Side-chain replacements in a minibinder against the molybdopterin synthase sulfur carrier subunit

The target was the molybdopterin synthase sulfur carrier subunit from Oceanospirillales.

Target sequence: MKVLFFAQLRERLNCDSAELDIESPTLINTVREALIAQFPDHADLLKDGKALVAINQELINNEKATITAADEVAFFPPVTGG

Starting binder sequence: SLSPKEIFKIIIRKVYEAAESDEPEEVAEEIKEYAKYVSKRELRKLIKFLSNLIRKLEEKGMIPEEGAKRIIEIVKMLVKMAQ

The two are predicted to dock like this:
């Protein structure tokens, strides 16, 4: 499963994407937990309510959304003030 | 050659840049140049995504008012290009 990062997430995590080895189908919350396990120093950026999530370019609001290995998941952080 | 998916990623990154930039008009022109290389159908998909993104950022208090105005102006520009 490929996960994309945008804006400050790319810079703070020092990568444009991550590959997760988790069983599919899975839930968005399971994806968050796997990302936090891979980037434990950045959990504050990945928690529910801290970054928006899209599946195949469709924003979701439900931690119960189902994700498959073919899906593209993306994380969108808050916009900071200049 | 860039695929529509790669162009979407570039434009989304630049939308965040414009929202945080002291020079948002310059970034908007860069977005416009990339947007020329996707079909109107693909551009409408991008517009739908960006409109939903800004709405959610505002609803959750994840964007300053000035940044939101900048994204909204970019979306308006893209809507005109998709007509």
């Amino acid at each position: 499963m490929k996960v994309l990062f945008f804006a400050q997430l790319r810079e703070r995590l020092n990568c444009d994407s991550a590959e997760l080895d988790i069983e599919s189908p899975t839930l968005i919350n399971t994806v968050r937990e796997a990302l936090i396990a891979q980037f434990p120093d950045h959990a504050d950026l990945l928690k529910d309510g801290k970054a928006l999530v899209a599946i195949n370019q469709e924003l979701i609001n439900n931690e119960k959304a189902t994700i498959t290995a073919a899906d593209e998941v993306a994380f969108f952080p808050p916009v900071t003030g200049g | 050659s860039l695929s529509p998916k790669e162009i979407f990623k570039i434009i989304i990154r630049k939308v965040y840049e414009a929202a945080e930039s002291d020079e948002p008009e310059e970034v908007a022109e860069e977005i416009k140049e990339y947007a020329k290389y996707v079909s109107k159908r693909e551009l409408r998909k991008l517009i739908k995504f960006l409109s939903n993104l800004i709405r959610k950022l505002e609803e959750k208090g994840m964007i300053p008012e000035e940044g939101a105005k900048r994204i909204i102006e970019i979306v308006k520009m893209l809507v005109k290009m998709a007509q």

All complexes were modelled, so both the structures and the binding outcomes are predictions rather than measurements.

1. F49A with M62V gave a large predicted loss against the starting design, the first parent. Binder F49, in helix 3, had rested against target Q57, L59 and F76, while the binder's loop residue M62 met target A51, L52 and P78. The mutant could not be placed reliably on the target. Shrinking both side chains probably removed too much hydrophobic surface, though their shares could not be separated.

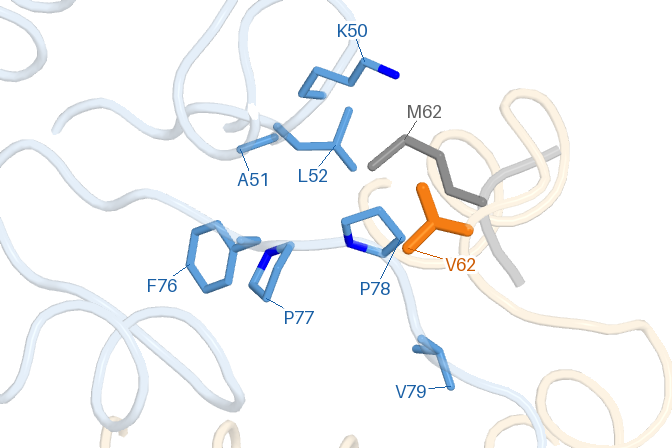
M62V overlaid on the parent's pose, with the old side chain gray, the new one orange and target residues, including A51, L52 and P78, blue. Here and below, any dashes link polar atoms that lie close in one sampled model; a bond that most other predictions lack is treated as absent in the text.

2. K9R was predicted to be tolerated, with no real change, and was not kept. In helix 1 of the binder, arginine retained lysine's contact with target L4, gave up F6 and formed a salt bridge with E72. Its positive charge still lay near target K2, which may have limited the value of that bridge.

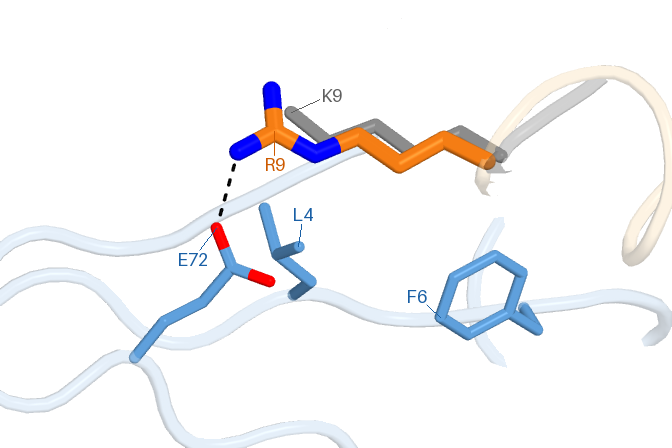
K9R beside target L4, F6 and E72.

3. Y16I with E20Y was predicted to be severely damaging. Binder Y16, in helix 1, had touched target A7, F76, P77 and V79 and hydrogen-bonded to the P77 backbone. Isoleucine reached target F6 but lost P77 and V79. Binder E20 had hydrogen-bonded to the backbone and side chain of target T80, which tyrosine only grazed. Either set of missing interactions could have contributed.

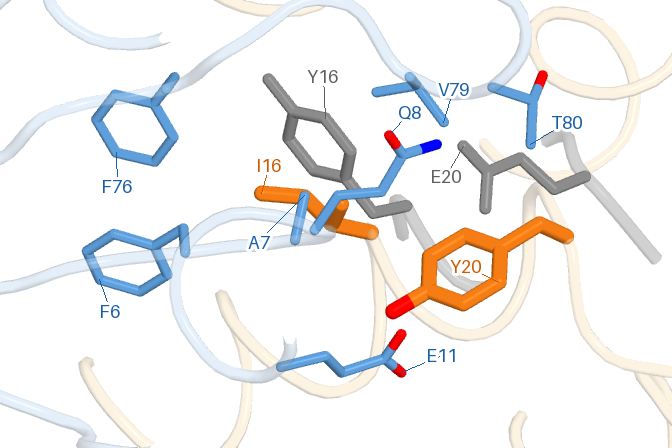
Y16I and E20Y with target F6, A7, F76, V79 and T80.

4. Y16M alone brought a predicted loss. Of the tyrosine's partners on the target, methionine retained only A7. A flexible side chain with no hydroxyl apparently could not stand in for a ring that both covered a nonpolar patch and bonded to the target backbone.

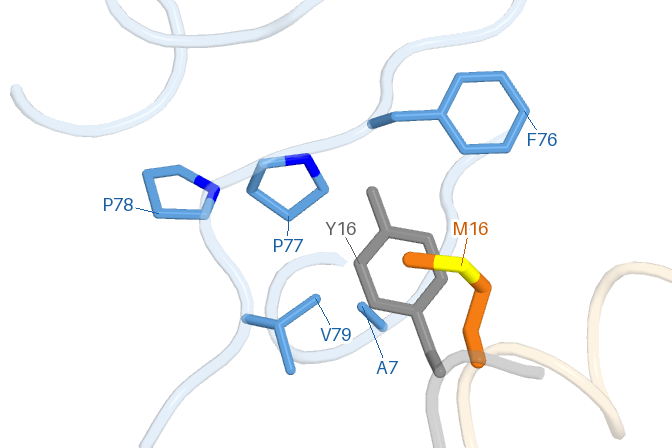
Y16M among target A7, F76, P77 and V79.

5. K56R was neutral in the prediction, so the parent stayed. In helix 3 of the binder, arginine leaned on target L52 as lysine had and added a hydrogen bond to the backbone of target I60. Binder K60 meanwhile lost its contact with L52, perhaps offsetting the new bond.

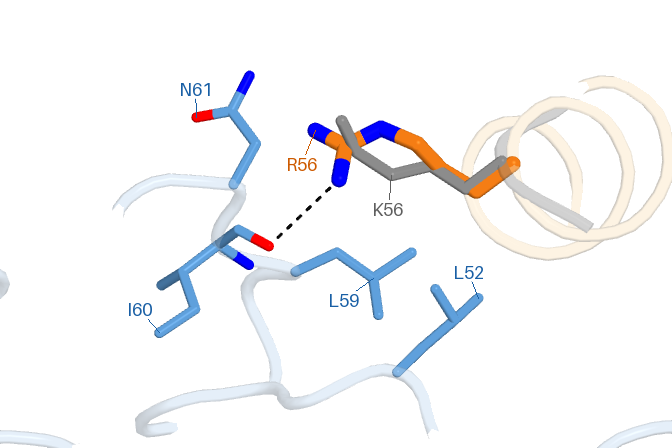
K56R near target L52, L59, I60 and N61.

6. F49Y with M62Q led to a large predicted loss. No dependable binding mode emerged, so the new contacts were unknown. Both replacements added polar groups where the binder had faced largely nonpolar target residues, including L52, L59 and F76. The cost of burying such groups was a plausible cause, but neither replacement could be singled out.

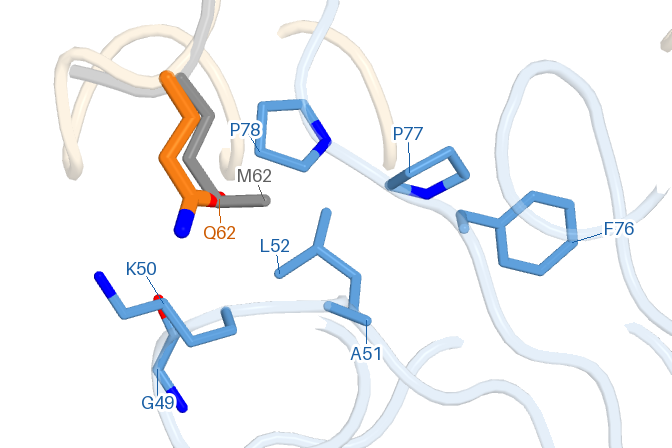
M62Q overlaid on the parent's pose, near target A51, L52 and P78.

7. E20W was predicted to be damaging. Tryptophan gave up the glutamate's contact with target V79 and its hydrogen bonds to T80, and merely brushed target G81 and G82. Bulk seemed a poor substitute for a well-placed hydrogen-bond acceptor along the target's tail.

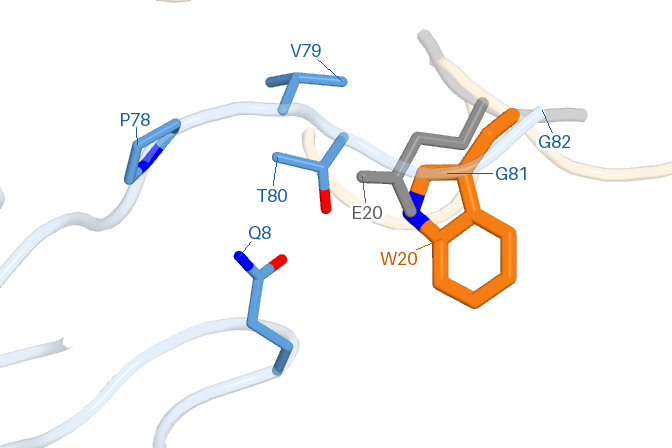
E20W alongside target V79, T80, G81 and G82.

8. I12W with E20Y produced a predicted loss. Binder W12, in helix 1, preserved isoleucine's contacts with target F6 and F76 and also reached Q57. Binder Y20 again lacked the hydrogen bonds to target T80. That deficit fitted the E20W result, although a penalty from the larger residue at position 12 could not be excluded.

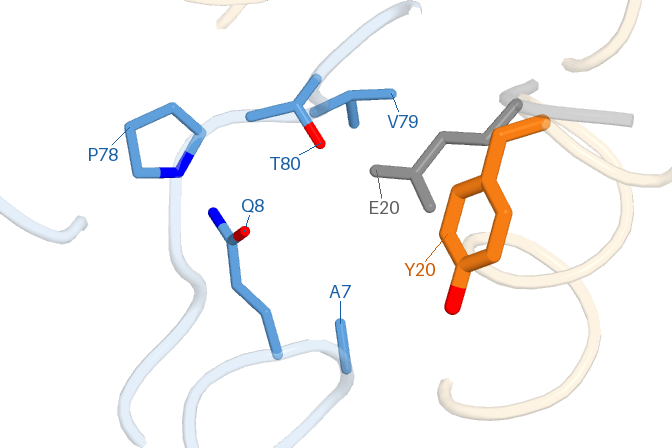
E20Y with target A7, Q8, V79 and T80.

9. K9D with K56M was predicted to be advantageous, and this mutant became the parent. Binder D9 stayed against target F6, left L4 and no longer placed a positive charge near target K2. Binder M56 kept target L52 and extended to L59 and N61. Relief of repulsion and broader nonpolar contact were both reasonable explanations, but neither replacement was tested alone.

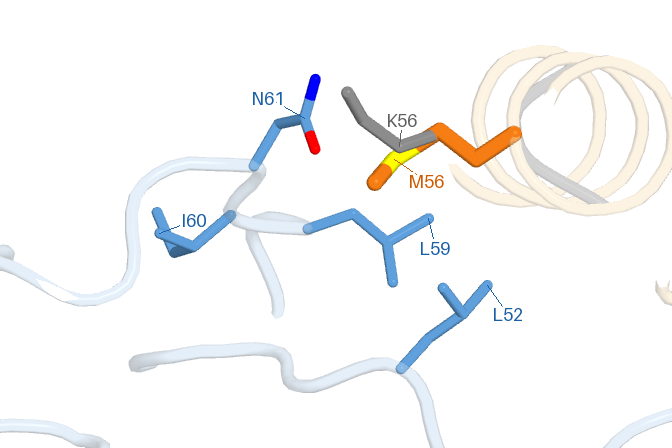
K56M beside target L52, L59, I60 and N61.

10. A19F with L53F gave a predicted loss against the new parent. Binder F19 spread over target V79, T80 and G81, and binder F53 added target L52 and F76 to the existing L59 contact. However, binder Y16 lost target F76, and binder E20 lost target V79 and its bond to the T80 backbone. The added rings may have displaced more valuable interactions.

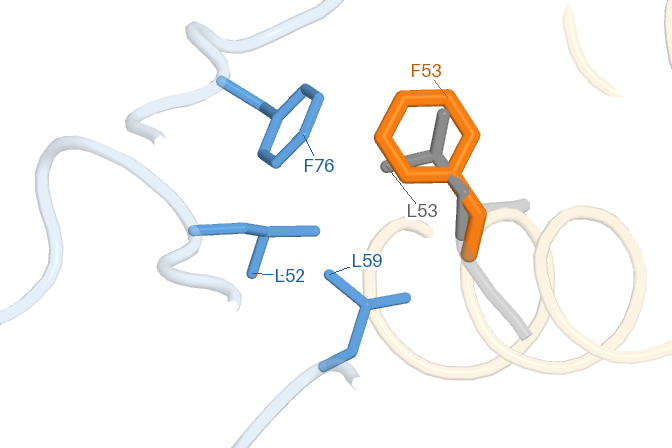
L53F among target L52, L59 and F76.

11. Y16L with I63L was predicted to be highly damaging. Both original binder residues had contacted target V79, and the mutant's placement was too uncertain to interpret. Leucine lacks tyrosine's ring and hydroxyl, so the result agreed with the earlier replacements at position 16, though the loop change at 63 may also have mattered.

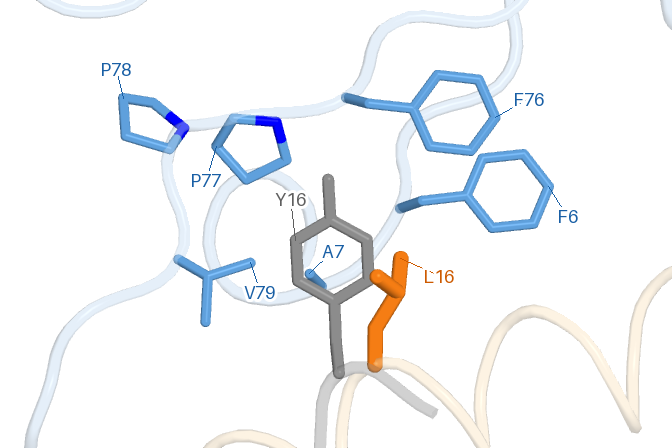
Y16L near target A7, F76, P77 and V79.

12. F49T caused a large predicted loss. Threonine remained against target Q57 and even hydrogen-bonded to its backbone, but no longer reached target L59 or F76. This single replacement suggested that covering those hydrophobic side chains was worth much more than the new polar bond.

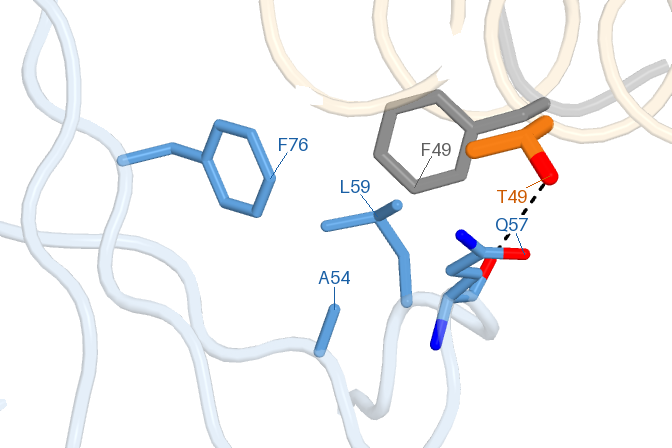
F49T with target A54, Q57, L59 and F76.

13. F49N was predicted to be severely damaging as well. The small, polar asparagine scarcely met target Q57 and left L59 and F76, while binder Y16 also lost F76. New salt bridges, from binder D9 to target R10 and from binder K60 to target D48, apparently could not compensate.

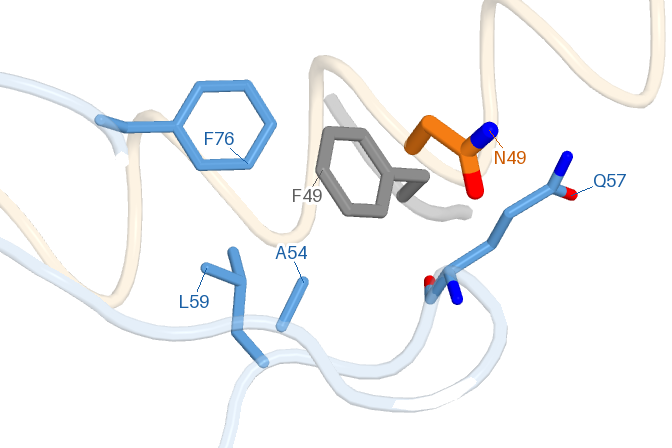
F49N beside target A54, Q57, L59 and F76.

14. Y16M, now made in the parent carrying D9 and M56, gave a large predicted loss. Methionine touched target A7 and F76 but lost V79 and the bond to the P77 backbone. Binder D9 also left target F6 and lay near the like-charged target E72, which may have deepened the loss in this background.

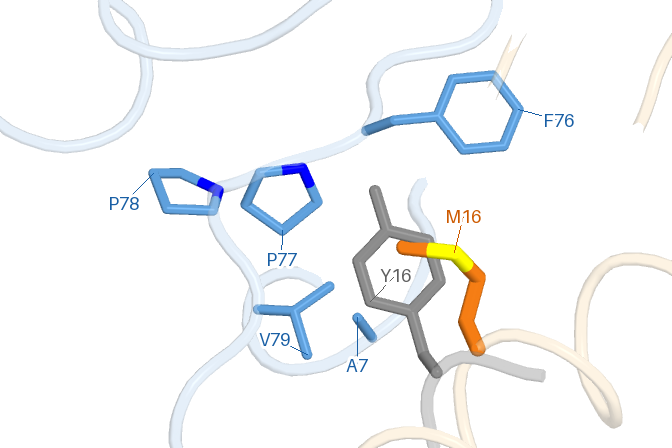
Y16M with target A7, F76, P77 and V79.

15. V38M yielded a predicted gain and was carried into the parent. Neither valine nor methionine at this binder loop position made a consistent contact with the target. Binder F8 gained a contact with target Q57, so an indirect effect was possible, but the contacts did not clearly explain the gain.

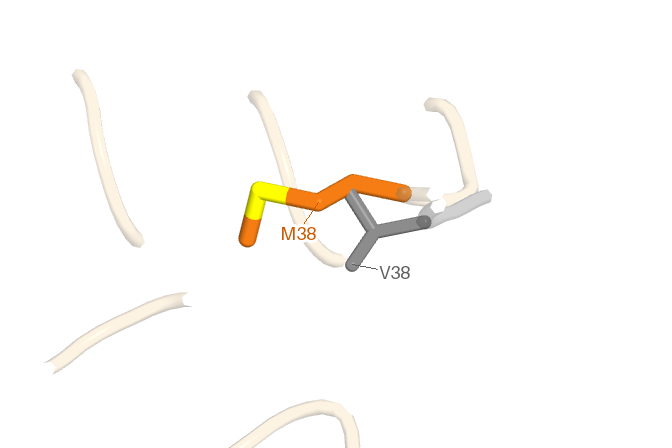
V38M, with no target residue close enough to be drawn.

16. F8L was predicted to be damaging. In helix 1 of the binder, phenylalanine had lain against target Q57, which leucine hardly reached, and binder K5 lost its contact with Q57 too. The longer reach of the ring probably helped seat this end of the helix.

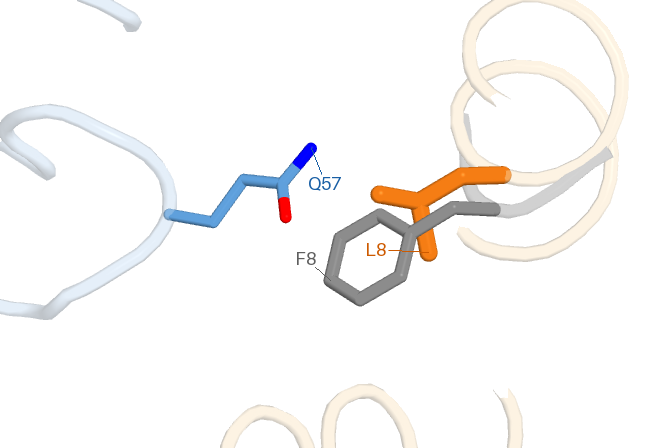
F8L next to target Q57.

17. R13N was predicted to be advantageous and joined the parent. Binder R13, in helix 1, had contacted target F6 and R10, bringing two positive charges together. Asparagine exchanged those contacts for a hydrogen bond to the backbone of target A7. The gain plausibly came from reduced repulsion, the new bond or both.

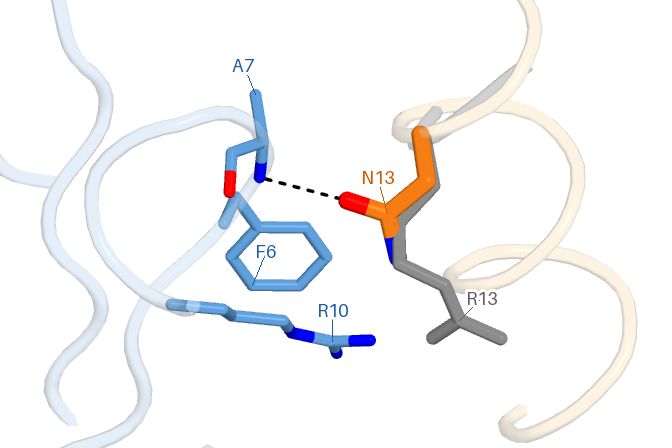
R13N among target F6, A7 and R10.

18. F49I resulted in a predicted loss. Isoleucine held on to target Q57 but not L59 or F76, although binder L53 picked up F76. Hydrophobicity alone seemed insufficient at position 49, where the side chain apparently also needed the span of a ring.

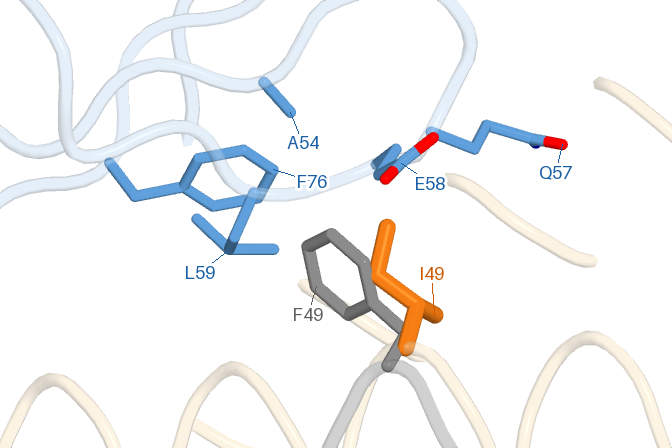
F49I near target Q57, L59 and F76.

19. E20S with F49Y was predicted to be damaging. Binder Y49 retained target Q57, L59 and F76 and added A54, whereas the short binder S20 lost target V79 and the hydrogen bonds to T80. The contacts pointed toward position 20, but F49Y was never tested alone, and its hydroxyl may have carried a cost.

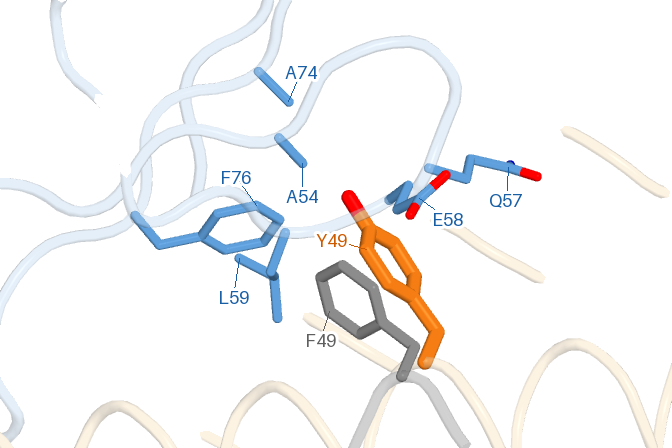
F49Y with target A54, Q57, L59 and F76.

The best design overall was mutant 17, which carried K9D, R13N, V38M and K56M. It showed a large predicted gain over the start, and its interface was modelled with confidence.

Final binder sequence: SLSPKEIFDIIINKVYEAAESDEPEEVAEEIKEYAKYMSKRELRKLIKFLSNLIRMLEEKGMIPEEGAKRIIEIVKMLVKMAQ

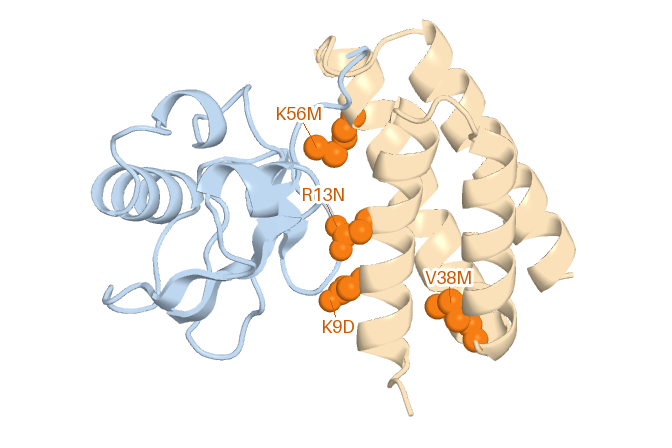
The whole final complex, with the target pale blue, the binder pale orange and the side chains that differ from the start as orange spheres.

Against this target, the predictions favored phenylalanine at binder position 49 to cover target L59 and F76, and tyrosine at 16 to cover target F76 and V79 while bonding to the P77 backbone. They also favored glutamate at 20 for hydrogen bonds to target T80, and phenylalanine at 8 against target Q57. Binder I12, L53, M56, M62 and I63 supplied surrounding nonpolar contacts, though their individual contributions were not isolated.

Near target K2 and R10, the predictions leaned away from positive charge, toward asparagine at binder position 13 and aspartate at 9, the latter only as tested together with M56. Methionine at 38 was favored for reasons that remained unclear. The predictions argued against smaller or non-aromatic side chains at binder positions 16 and 49, bulky rings at 20, and adding phenylalanines at 19 and 53 together.